# Fitting a minibinder to a universal stress protein

The binder covers a helical surface of its target and an adjoining loop, where nonpolar side chains lie beside a run of charged ones. The target is a nucleotide-binding universal stress protein of the UspA family from Desulfocapsaceae, and the binder is 64 residues long.

Target sequence: MGTITRVAVTVNFADYSAELMEYGGKIAERNSAELLAVNVIDKRKIEHLRAVCQDEELKFLTMGTSFSVDNYIEDEAKDRMKRIEDLFRKVVPARVGTRAIIRIGIPFEQVLKVVDEEKVDLVVINSRGRSSFQDYMYGTTAEKIFRHCPVPVLSLNLVK

Starting binder: MISAEEIKAILRRGVDKLSREEMISLRRRVLGDDSPPPPSVPEDDQVMKNHLVVELLTALVALQ

Nothing here comes from experiment: the structures and the effects on binding are all computed. Each trial makes a mutation in the binder and compares the result with the current lead, which at first is the starting design.

## 1. What does V47I do?

Prediction: V47I binds more weakly in silico. Valine 47, in the binder's third helix, rests against target D75 and D79. Isoleucine adds just one carbon, yet the complex can no longer be modelled reliably, which suggests little spare room. Valine stays.

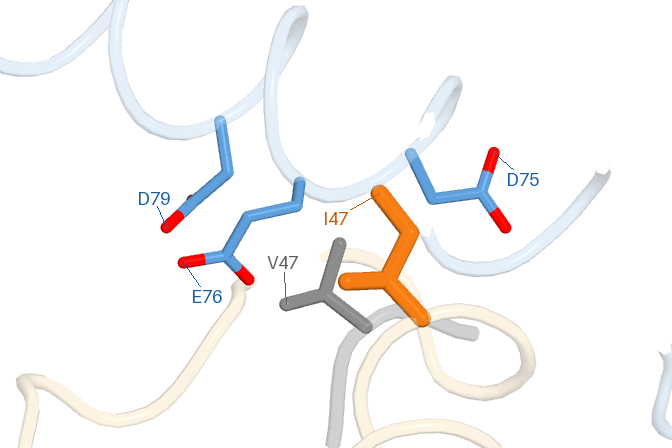
V47I near target D75, E76 and D79, with the old side chain gray, the new one orange and target residues blue. Dashes in these pictures mark polar contacts in a single prediction; the text counts only contacts that most of the models share.

## 2. How does N50Q fare?

Prediction: N50Q is a far poorer predicted binder. In the third helix, N50 lies against target Y72 and hydrogen-bonds to target D75. Glutamine carries the same amide farther out, perhaps overshooting its partner, and yields no dependable binding arrangement. Asparagine is kept.

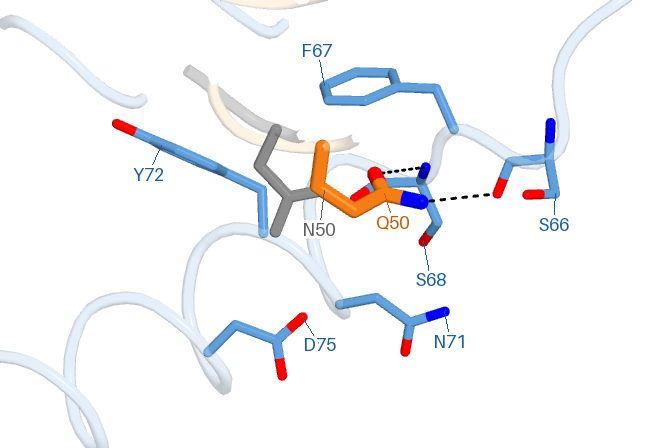
N50Q with target S66, F67, S68, N71, Y72 and D75.

## 3. What follows from R13H?

Prediction: R13H leaves predicted binding about the same. The arginine, in the first helix, only grazes target G64, and histidine makes no lasting contact, so there is probably little to lose. The current lead is unchanged.

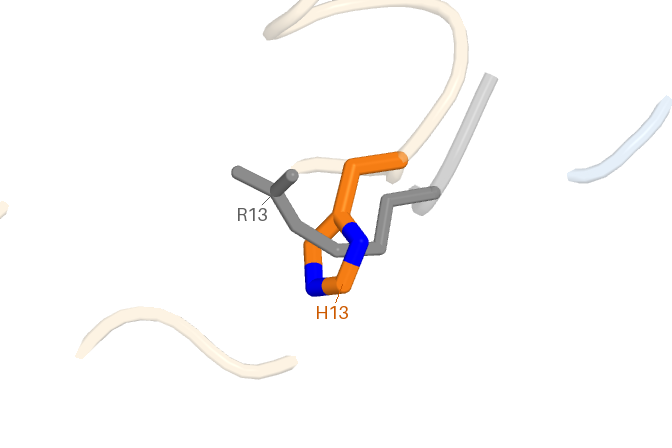
R13H, with no target residue close enough to be drawn.

## 4. What is the effect of D16H?

Prediction: D16H underperforms in silico. From a binder loop, D16 hydrogen-bonds to both the backbone and the side chain of target S66. A compact carboxylate suits that double role, which a histidine ring probably cannot copy. The variant's placement is uncertain, and aspartate remains.

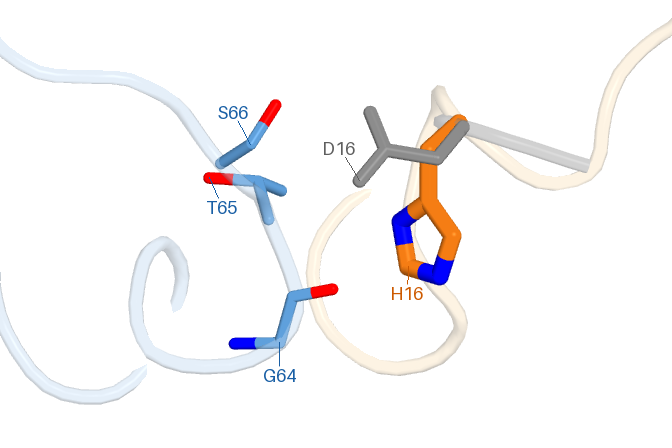
D16H beside target G64, T65 and S66.

## 5. How does L60R compare?

Prediction: L60R is expected to bind more weakly. Binder L60, in the third helix, brushes target L58 and L61. Arginine brushes target E57 and L58 without forming a salt bridge, and binder D16 loses a hydrogen bond to target S66. A charge may sit poorly at this largely nonpolar edge, so leucine is retained.

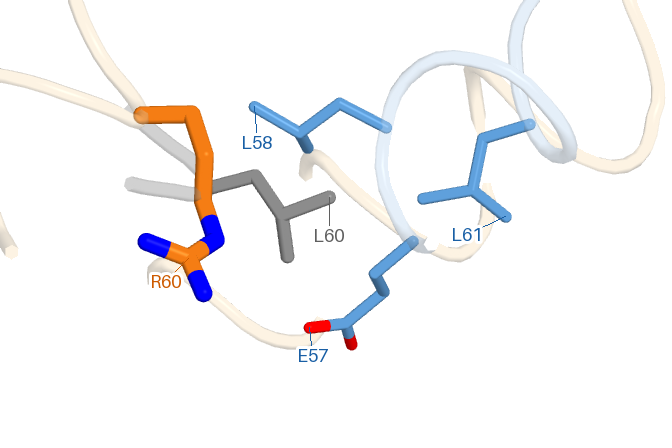
L60R near target E57, L58 and L61.

## 6. What happens with V41A?

Prediction: V41A is a poorer predicted binder and is set aside. This loop valine has no persistent contact with the target, yet with alanine the binder finds no convincing position. The contacts do not explain why, though the branched side chain may help shape the loop.

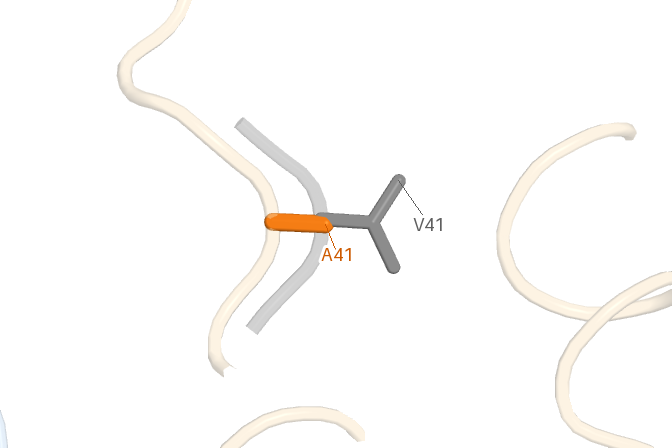
V41A, with no target residue within drawing range.

## 7. What does H51V change?

Prediction: H51V weakens computed binding. H51, in the third helix, hydrogen-bonds to target E76. Valine cannot supply that bond and would face the acid with bare hydrocarbon, a plausible reason why the modelled complex becomes unreliable. The starting design remains the current lead.

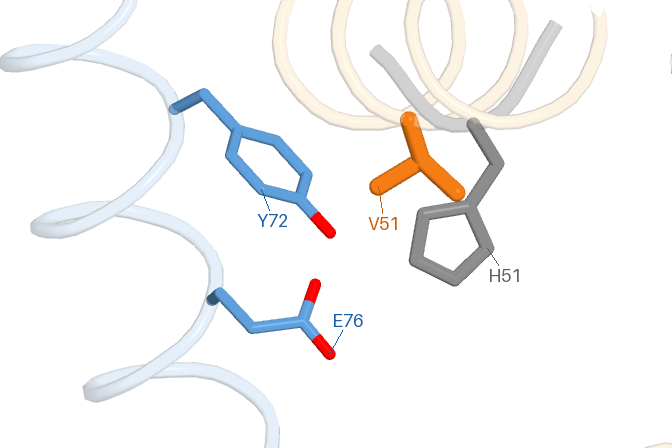
H51V with target Y72 and E76.

## 8. Where does S40E leave the design?

Prediction: S40E is predicted to bind more tightly. The serine, in a binder loop, scarcely reaches target R83. Glutamate is longer and negatively charged, and it forms a salt bridge with that arginine, which likely accounts for the gain. This variant becomes the current lead.

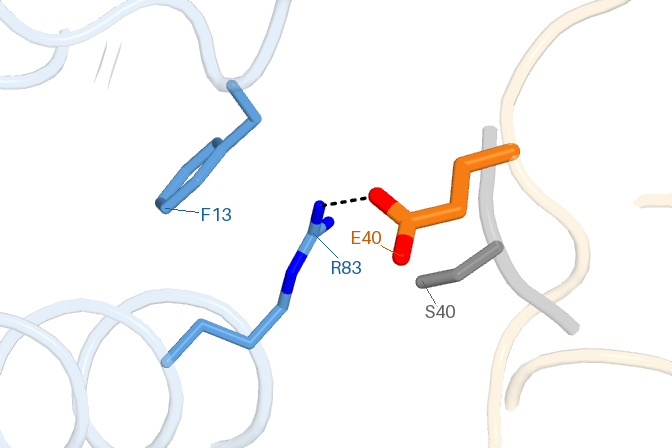
S40E with target F13 and R83.

## 9. How does H51R fare?

Prediction: H51R outperforms the current lead in silico. Where histidine has a hydrogen bond to target E76, arginine makes salt bridges to both E76 and D79, apparently outweighing the nearby positive charge of target R83. The backbone of binder V41 also gains a hydrogen bond to R83, and binder D44 replaces E43 as the salt-bridge partner of target K82. R51 is carried forward with E40.

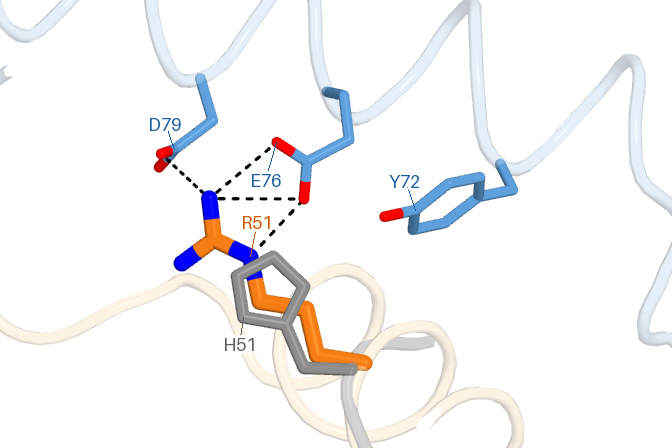
H51R facing target Y72, E76 and D79.

## 10. What is the effect of R12K?

Prediction: R12K binds about equally well in silico. Both side chains lean on target L61 from the first helix, presumably through their hydrocarbon stems, so the kind of charged tip seems to matter little. The current lead keeps arginine.

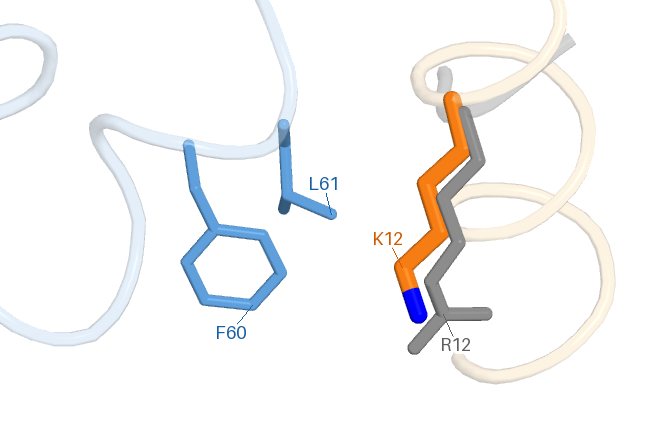
R12K beside target F60 and L61.

## 11. What does V47K do?

Prediction: V47K is predicted to bind much more weakly. Valine's neighbors on the target, D75 and D79, are acids and might seem to invite a lysine, but no trustworthy complex emerges. As with isoleucine, the larger side chain may not fit, whatever its charge. Valine is kept.

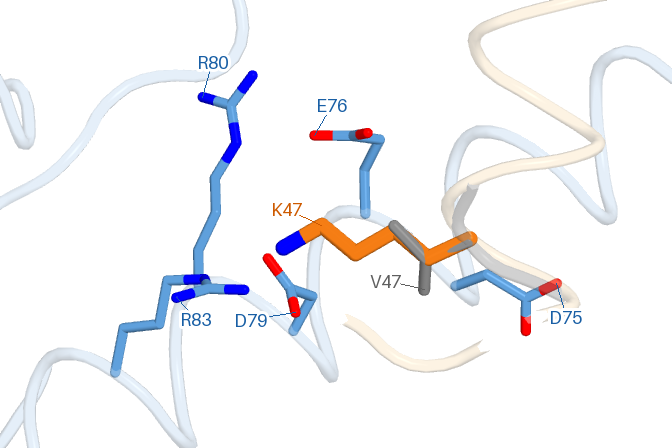
V47K, laid onto the earlier design's pose, with target D75, E76, D79, R80 and R83.

## 12. What follows from V47L?

Prediction: V47L underperforms in silico and is dropped. Leucine touches target D75 and D79 just as valine does, but the neighboring binder loop loses the V41 backbone bond to target R83 and the D44 salt bridge to target K82. Extra bulk may nudge the binder out of place, consistent with the other substitutions here.

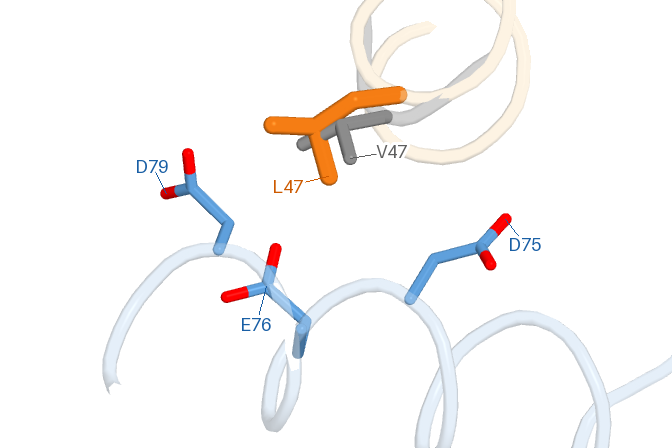
V47L against target D75, E76 and D79.

## 13. How does Q46W compare?

Prediction: Q46W is a poorer predicted binder. The glutamine, in the third helix, only skims target S66 and D75. Tryptophan settles against D75, but binder V47 loses its own contact with that residue. The large ring seems to displace useful packing, and glutamine stays.

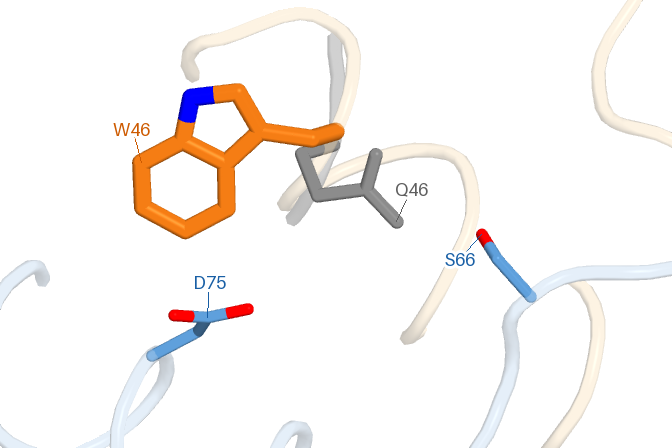
Q46W with target S66 and D75.

## 14. What happens with P39E?

Prediction: P39E is expected to bind more weakly. The loop proline lightly touches target R83, while glutamate finds no stable partner. Binder V41 loses its backbone bond to R83, target K82 switches from binder D44 back to E43, and binder E40 approaches the like charge of target D15. Proline's rigidity may keep this loop aligned, and it is retained.

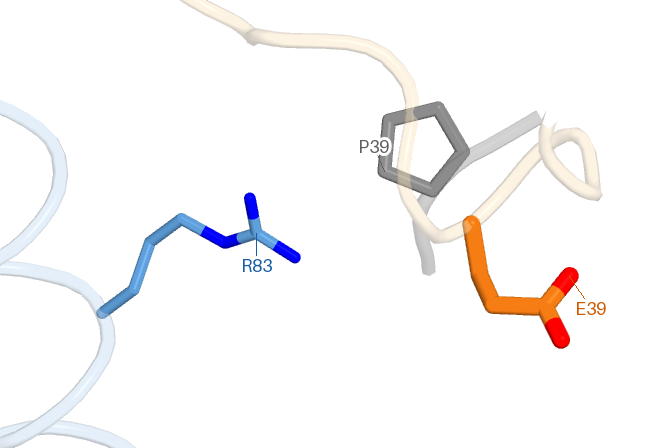
P39E near target R83.

## 15. What does P37Q change?

Prediction: P37Q makes essentially no difference to computed binding. Neither residue holds a contact with the target from this loop position, and this proline appears less important than P39. The current lead stands.

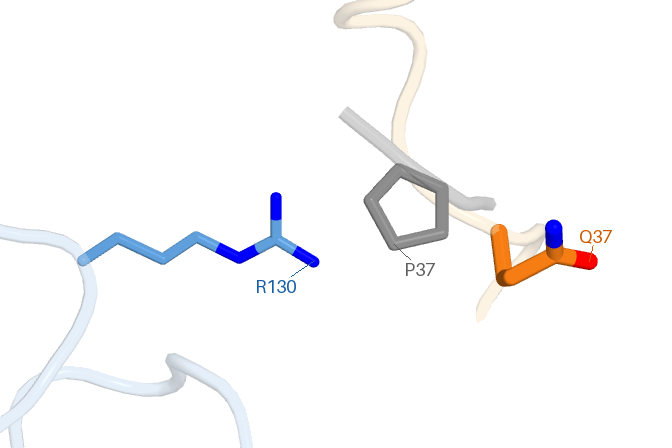
P37Q with target R130.

## 16. Where does L11F leave the design?

Prediction: L11F is a better predicted binder. Both residues press on target L61 from the first helix, but phenylalanine offers a broader nonpolar face. Binder V15 and D16 now pack against target T65 and S66, respectively, and binder Q46 gains a hydrogen bond to S66. Binder K8 and R12 let go of L61, and the D44 bridge to target K82 disappears. The ring may seat the binder more snugly along the target loop. F11 joins the current lead.

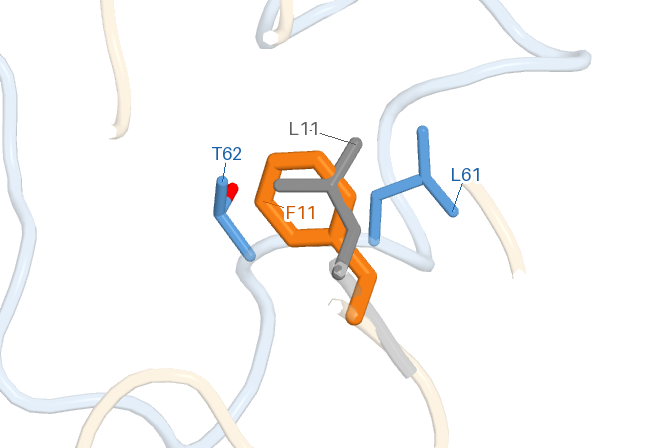
L11F beside target L61 and T62.

## 17. What is the effect of F11H?

Prediction: F11H falls far behind the current lead in silico. Histidine keeps the contact with target L61, adds one with target F60 and hydrogen-bonds to both backbones. Binder L57 and L60 also gain packing, on target L61 and L58 respectively. However, target S66 loses its packing with binder D16 and its hydrogen bond with binder Q46. The polar ring may draw the interface into a less favorable arrangement despite the new contacts. Phenylalanine remains.

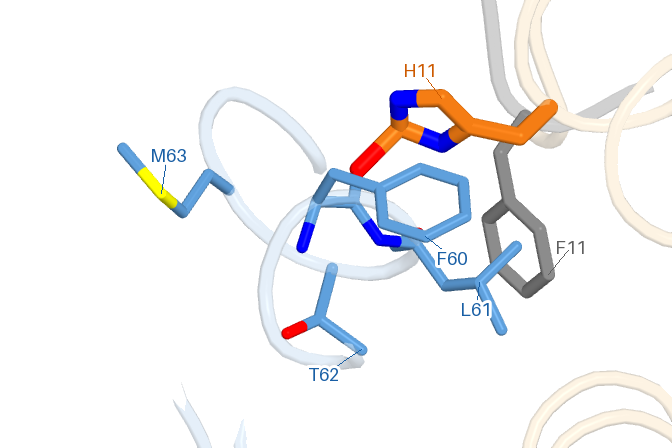
F11H with target F60, L61, T62 and M63.

## 18. How does V61I fare?

Prediction: V61I is predicted to bind far more weakly. Near the end of the third helix, valine and isoleucine both rest on target V52. The visible losses lie elsewhere, again the D16 packing and the Q46 hydrogen bond at target S66. One added carbon may be enough to tilt the binder away from that loop. Valine stays.

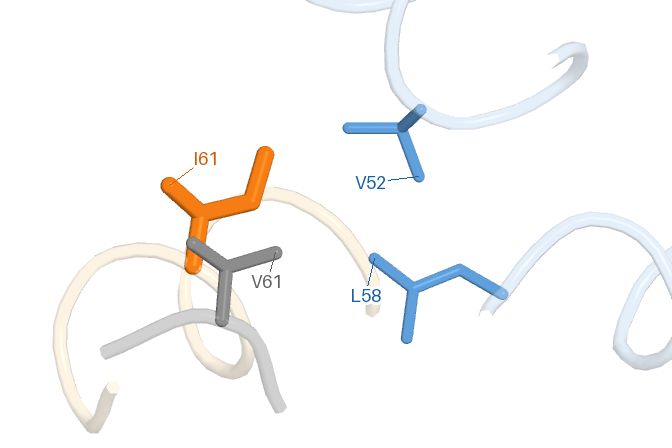
V61I near target V52 and L58.

## Which design comes out ahead?

The best design carries L11F+S40E+H51R. It is predicted to bind far more tightly than the starting design, and its interface is modelled with confidence. In this complex, binder E40 pairs with target K90 instead of its earlier partner R83.

Final binder: MISAEEIKAIFRRGVDKLSREEMISLRRRVLGDDSPPPPEVPEDDQVMKNRLVVELLTALVALQ

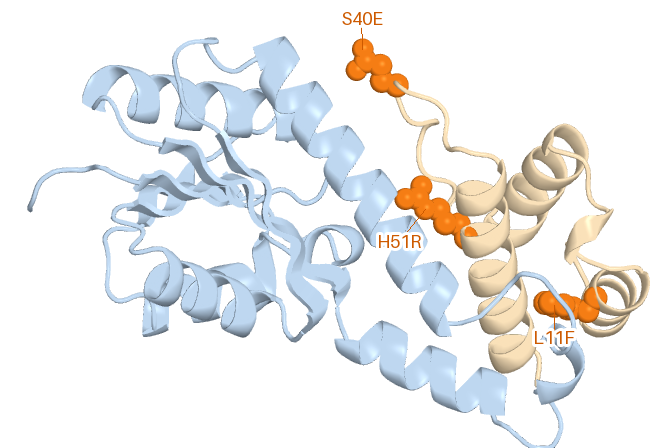
The final complex, with the target pale blue, the binder pale orange and side chains that differ from the start as orange spheres.

## What does this target want from a binder?

On the nonpolar patch, the predictions favor phenylalanine at binder position 11 against target L61 and valine at 61 against target V52. Binder V53, V54 and L57, never varied, cover target L49, V52, F67 and Y72 between them.

At target S66, the models favor binder D16 and Q46 as hydrogen-bond partners. Along the charged helix, they favor a small valine at 47, asparagine at 50 for target D75, and arginine at 51 for target E76 and D79. The binder loop does best with glutamate at 40, within reach of target R83 or K90, flanked by P39 and V41.

The predictions argue against larger side chains at binder positions 46, 47, 50 and 61, histidine at 11 or 16, valine at 51, and a charge at 39 or 60. Positions 12, 13 and 37 tolerate the substitutions tried. Added contacts help only if the rest of the modelled fit survives, especially around target S66.